User: The target is nitrogen regulatory protein P-II.

Target sequence: MKLVIAIVQREDSNNLQRAFVKNDFRATKLATSGGFLSQGNTTFLIGCEDKKVDDVLKIIKQESRAREEIATPHMVSTGYEITQPLKITVGGATCFVVPVDEFKRF

Starting nanobody, numbered sequentially along the chain: EVKLVESGGGLVQPGGSLRLSCAASGFTFSSYNMGWYRQTPGKQRDLVADILSSGIIIYGDSVKGRFTISRDNTKNTVYLQMNSLKPEDTAVYYCAAEKLGGRYETYWGQGTQVTVSS

Predicted structure:
Amino acid sequence: MKLVIAIVQREDSNNLQRAFVKNDFRATKLATSGGFLSQGNTTFLIGCEDKKVDDVLKIIKQESRAREEIATPHMVSTGYEITQPLKITVGGATCFVVPVDEFKRF
Amino acid sequence: EVKLVESGGGLVQPGGSLRLSCAASGFTFSSYNMGWYRQTPGKQRDLVADILSSGIIIYGDSVKGRFTISRDNTKNTVYLQMNSLKPEDTAVYYCAAEKLGGRYETYWGQGTQVTVSS
Repeated sequence: MKLVIAIVQREDSNNLQRAFVKNDFRATKLATSGGFLSQGNTTFLIGCEDKKVDDVLKIIKQESRAREEIATPHMVSTGYEITQPLKITVGGATCFVVPVDEFKRF
Repeated sequence: EVKLVESGGGLVQPGGSLRLSCAASGFTFSSYNMGWYRQTPGKQRDLVADILSSGIIIYGDSVKGRFTISRDNTKNTVYLQMNSLKPEDTAVYYCAAEKLGGRYETYWGQGTQVTVSS
């Protein structure tokens, strides 16, 4: 048994959660706190059989891959007179795969 | 020698359909995740569709509902059915084979051009 710890952007978390449910993976979302610009991350804990780790990692990779977005930025400063939407790259995930000696539920 | 050979690309009018095929050899096909990616000049390769060795399918957001990926492990071939094609689908389409667990291996085909234009 393995535990996958996935740290993803908050914007990707709903899609990732749906993908885990659709594919019968049990994922627990942890609350995280951030600083002033908490664009944030969300941490998932996914327990699975050893042979299914590749599936879990592939789902995470594809649901949190870098992408170009047109942002209407909250970061557009009133002093700049910026009139064009910004394109930014978002995405990415950090994953840890941890062996689990015992799993118990009472 | 690992070999991925794409076919089925070409010129098609908007709203039309194409079916891409990728014939694979040189590895145990059924144990690899297979996929289609596409690239336009000046951009990175984007996911179009993945079909994992487990049968899990993942689509890129812009193609959901229009494209269908499938694989035939007896013919070592992965397919992409593309319907309701739009000019934005114009790109070079690449077949990919990937295994993430154990030894990490990724292989790419040469690509096939798909052009959607009046």

Structures and outcomes here are all computed, coming from predictions rather than assays.

Binder Asp50, in CDR2, packs against and salt-bridges target Lys58 and hydrogen-bonds to target Gln62. Can you tell me whether D50A improves affinity?

Expert: No, predicted affinity drops, and no reliable pose emerges. Alanine lacks the carboxylate behind both polar contacts. The starting design remains the baseline.

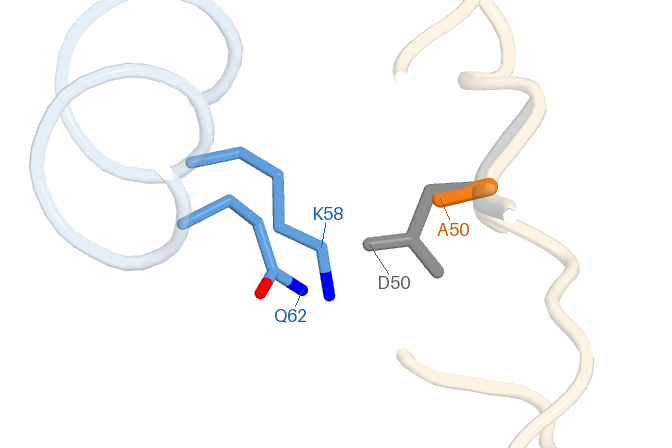
D50A overlaid on the baseline pose, with the old side chain gray, the new one orange, and target Lys58 and Gln62 blue. In every panel, a dashed line is a polar contact in that particular model; the description keeps to bonds found in a majority of the models.

User: Is the interaction likely to be reinforced by D50E at the same spot?

Expert: No, likely undermined, with an uncertain pose. Glutamate keeps the charge, so its extra length may misplace the carboxylate.

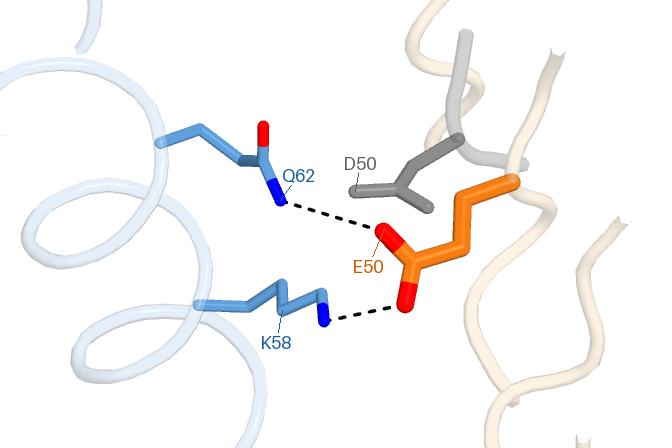
D50E with target Lys58 and Gln62.

User: Could D50L weaken the interaction?

Expert: Yes, it is predicted to, and the binder has no clear placement. Leucine branches like aspartate but is nonpolar, suggesting that shape alone is insufficient.

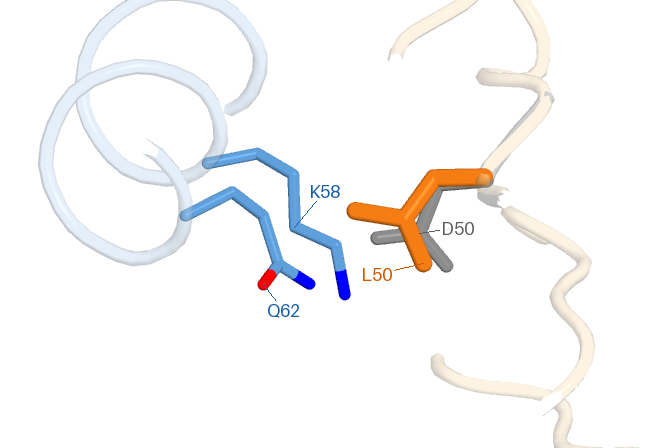
D50L overlaid on the baseline pose beside target Lys58 and Gln62.

User: Would D50Y strengthen the grip?

Expert: No, the modelled grip weakens and the pose is unresolved. Tyrosine cannot replace the salt bridge, and its ring may crowd the site.

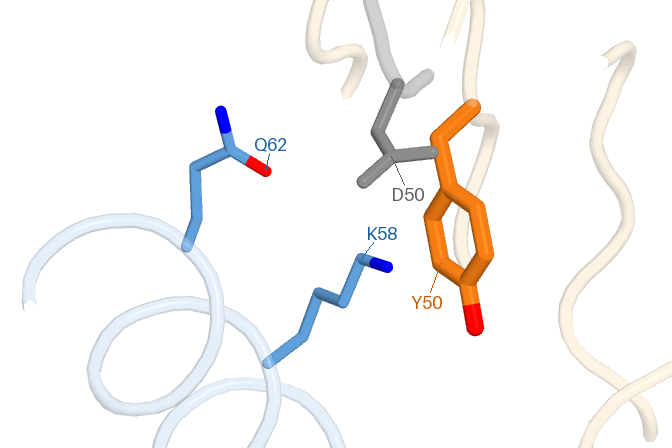
D50Y with target Lys58 and Gln62.

User: Binder Leu52, in CDR2, rests against target Asp55 and Lys58. Does L52F reduce binding?

Expert: No, predicted binding holds. Phe52 keeps both contacts and adds target Ile59, while binder Ile58 loses touch with target Lys58. Gain and loss may cancel, and the baseline keeps leucine.

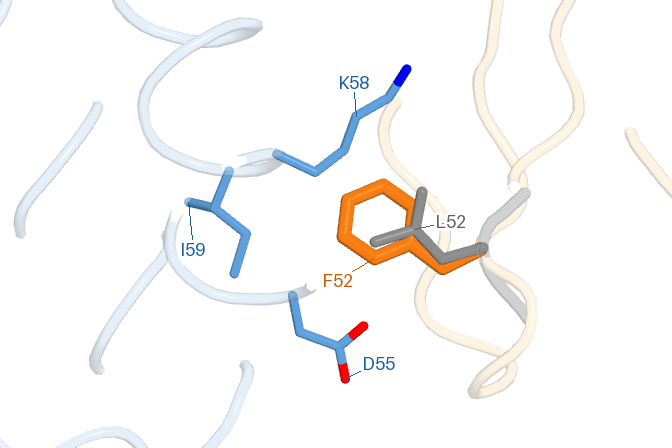
L52F with target Asp55, Lys58 and Ile59.

User: Binder Glu98, in CDR3, salt-bridges target Lys58 and Lys61. Can you tell me whether E98D together with L52Y improves affinity?

Expert: No, computed affinity drops, without a dependable pose. The added hydroxyl or the shorter acid could be responsible; this variant cannot separate them.

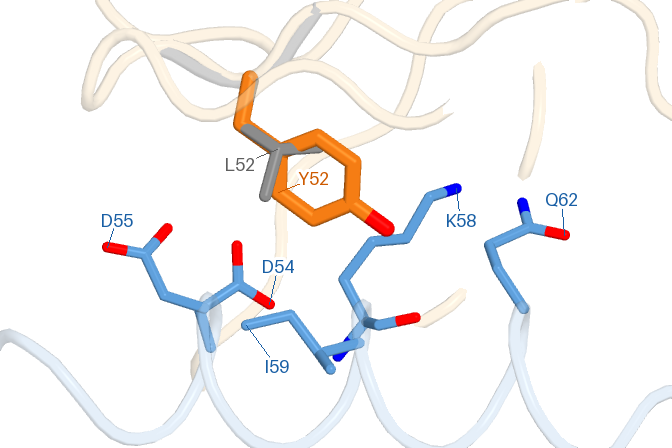
L52Y overlaid on the baseline pose beside target Asp54, Asp55, Lys58, Ile59 and Gln62.

User: Back at binder Asp50, is the interaction likely to be reinforced by D50N?

Expert: No, likely undermined, and the pose is doubtful. Asparagine has similar size and can hydrogen-bond, so the charge facing target Lys58 probably matters.

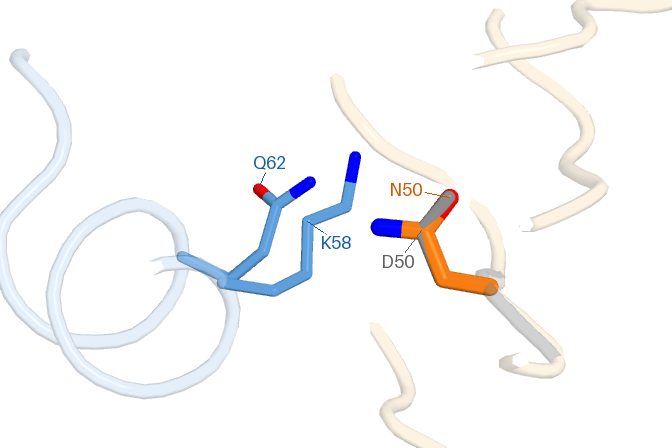
D50N overlaid on the baseline pose beside target Lys58 and Gln62.

User: Binder Asn33, in CDR1, hydrogen-bonds to target Asp54, and Ile56, in CDR2, lies against target Asn23, Phe25 and Asp55. Could N33W with I56T weaken the interaction?

Expert: Yes, the pair is expected to weaken it, and no trustworthy pose results. Tryptophan may be too bulky, and threonine offers less nonpolar surface, but neither swap can be singled out.

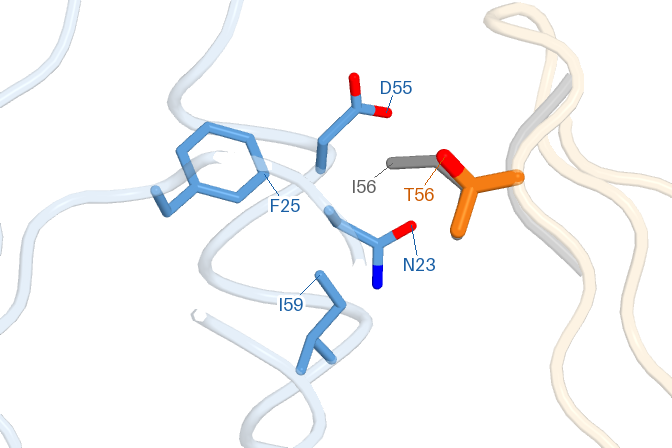
I56T overlaid on the baseline pose beside target Asn23, Phe25, Asp55 and Ile59.

User: Binder Gly101, in CDR3, makes a backbone hydrogen bond to target Asp54. Would G101Y strengthen the grip?

Expert: Yes, it strengthens predicted binding and becomes the baseline. Tyr101 keeps that bond and packs against target Val53, Asp54, Leu57 and Val97. Covering this largely nonpolar patch probably outweighs a lost contact between binder Ile58 and target Lys58.

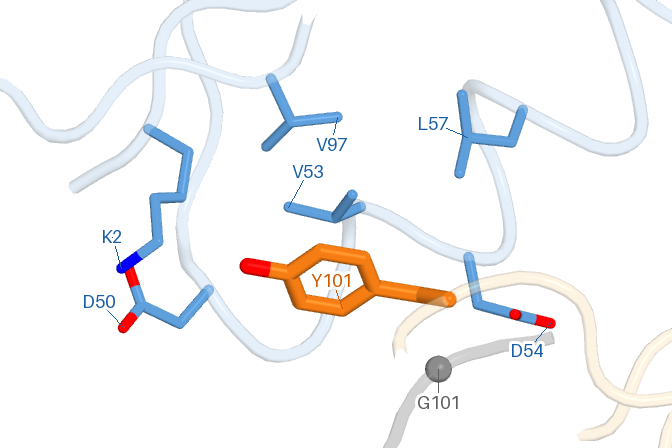
G101Y with target Lys2, Asp50, Val53, Asp54, Leu57 and Val97.

User: Binder Leu100, in CDR3, touches target Leu57, Lys58 and Lys61, with a backbone hydrogen bond to target Asp54. Does L100S combined with D50A reduce binding?

Expert: Yes, it sharply reduces predicted binding, leaving no credible pose. D50A was already unfavorable alone, and serine probably sacrifices packing too, though its share is unknown.

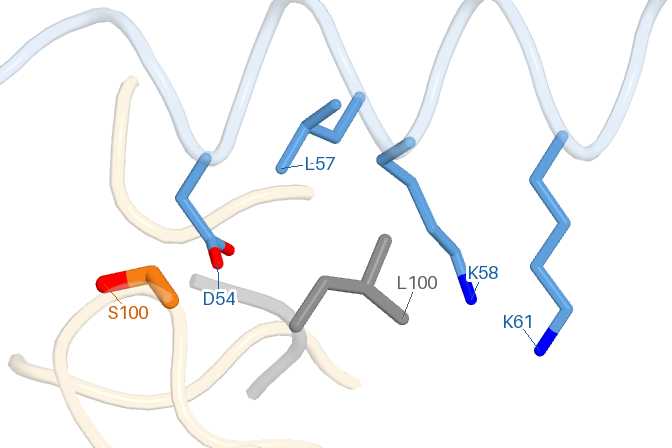
L100S overlaid on the baseline pose beside target Asp54, Leu57, Lys58 and Lys61.

User: Binder Leu52 still touches target Asp55 and Lys58. Can you tell me whether L52Y alone improves affinity?

Expert: No, predicted affinity drops steeply, and the placement is uncertain. Since phenylalanine was tolerated on the earlier baseline, the hydroxyl is the likely problem, perhaps lacking room or a partner.

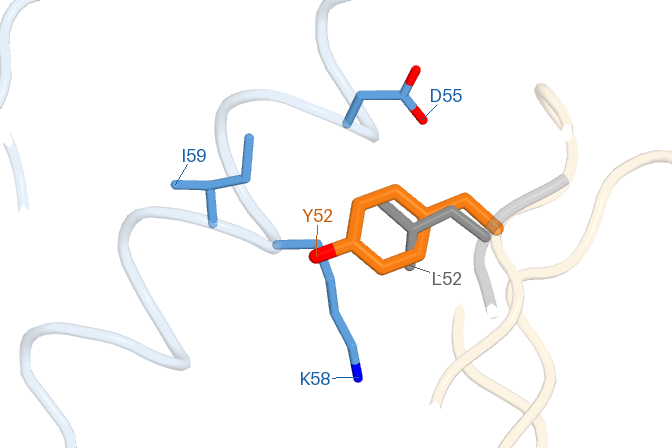
L52Y with target Asp55, Lys58 and Ile59.

User: Binder Ser54, in CDR2, hydrogen-bonds to target Asp55. Is the interaction likely to be reinforced by S54A?

Expert: No, likely undermined. In the model, target Asp55 bonds instead to the binder's Ala54 backbone and Ser53, while binder Asn33, Arg45 and Leu47 lose contacts with target Asp54, Arg65 and Gln62, respectively. The original hydroxyl may help seat the wider interface.

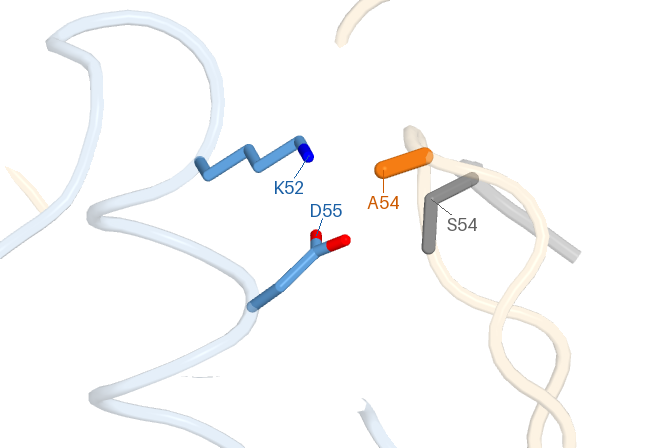
S54A with target Lys52 and Asp55.

User: Returning to binder Leu100 and its packing partners, could L100H weaken the interaction?

Expert: Yes, it is predicted to weaken it greatly, with no settled pose. A flat, polar ring probably fits poorly against target Leu57 and the hydrocarbon stems of the two lysines.

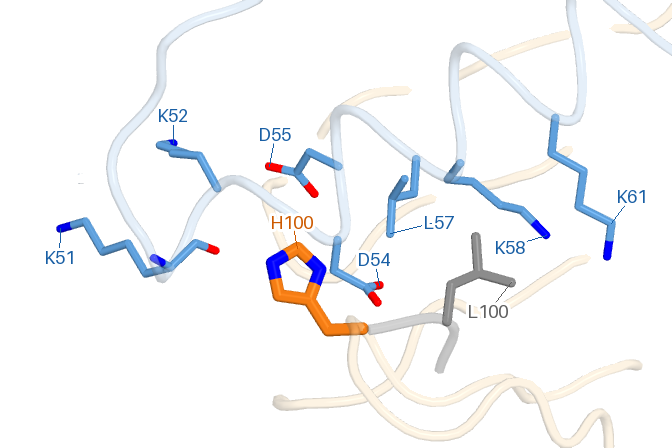
L100H overlaid on the baseline pose beside target residues including Asp54, Leu57, Lys58 and Lys61.

User: Binder Tyr104, in CDR3, hydrogen-bonds to target Lys61. Would Y104Q strengthen the grip?

Expert: Yes, modelled binding strengthens, and Y104Q joins G101Y in the baseline. Gln104 only grazes target Lys61, so the contacts do not explain the gain.

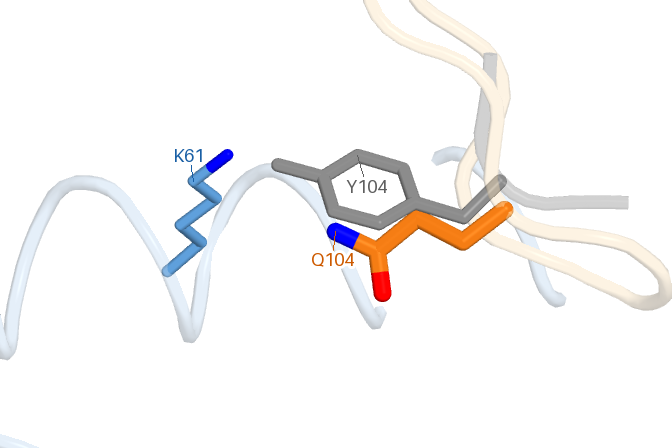
Y104Q with target Lys61.

User: Binder Glu98 pairs with target Lys58 and Lys61, while Thr106, also in CDR3, has no consistent target contact. Does E98D with T106E reduce binding?

Expert: No, predicted binding increases, and both swaps enter the baseline. Asp98 salt-bridges target Lys58, and Glu106 takes over target Lys61. Dividing the lysines between two acids may improve the geometry, but neither swap can be credited alone.

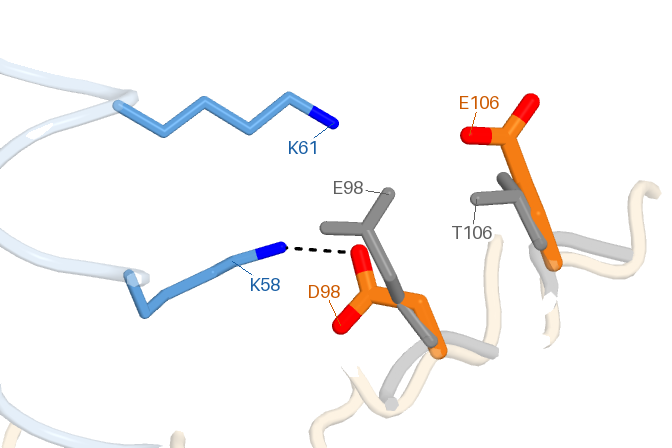
E98D and T106E with target Lys58 and Lys61.

User: Binder Ile56 sits against target Asn23, Phe25 and Asp55. Can you tell me whether I56H improves affinity?

Expert: No, computed affinity drops a long way, so isoleucine stays. His56 touches and hydrogen-bonds to target Asn23 but leaves the other two partners, and binder Ile58 loses target Gln62. One new polar bond apparently cannot repay that lost packing.

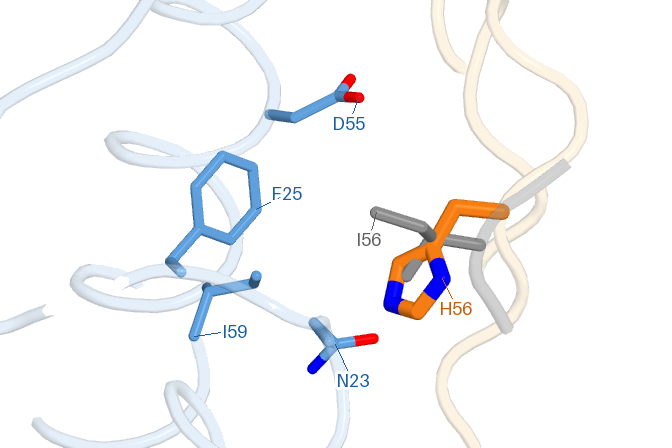
I56H with target Asn23, Phe25, Asp55 and Ile59.

User: Which variant ranks best overall?

Expert: The one carrying E98D, G101Y, Y104Q and T106E. Its predicted binding is far better than the starting design's, with moderate confidence in the modelled interface.

Its sequence: EVKLVESGGGLVQPGGSLRLSCAASGFTFSSYNMGWYRQTPGKQRDLVADILSSGIIIYGDSVKGRFTISRDNTKNTVYLQMNSLKPEDTAVYYCAADKLYGRQEEYWGQGTQVTVSS

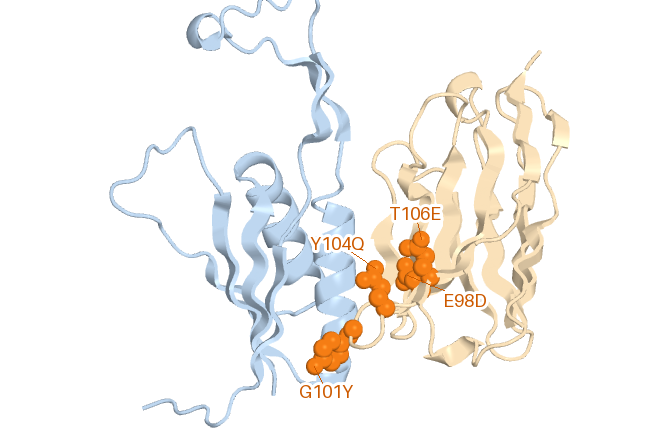
The final complex, with the target pale blue, the binder pale orange, and side chains that differ from the start as orange spheres.

User: What does this target want from a binder?

Expert: The predictions favor well-placed acids facing the target's basic residues: binder Asp50 and Asp98 at target Lys58, binder Glu106 at target Lys61, and framework Asp46 at target Arg65. Binder position 50 appears to need both negative charge and a short side chain, since alanine, glutamate, leucine, tyrosine and asparagine all fare worse.

They also favor nonpolar packing along the target's helical surface: tyrosine at binder position 101 over target Val53, Leu57 and Val97, leucine at binder position 100, and isoleucine at binder position 56 against target Phe25. Binder position 52 accepts leucine or phenylalanine. Around these, binder Asn33, Tyr37 and Ser54 hydrogen-bond to target Asp54, Gln62 and Asp55, respectively. Glutamine is preferred to tyrosine at binder position 104, for unclear reasons.

On the binder, the predictions argue against tyrosine at 52, removing the hydroxyl at 54, and histidine at 56 or 100. Small polar residues at those last two positions look doubtful too, though they appear only alongside other swaps.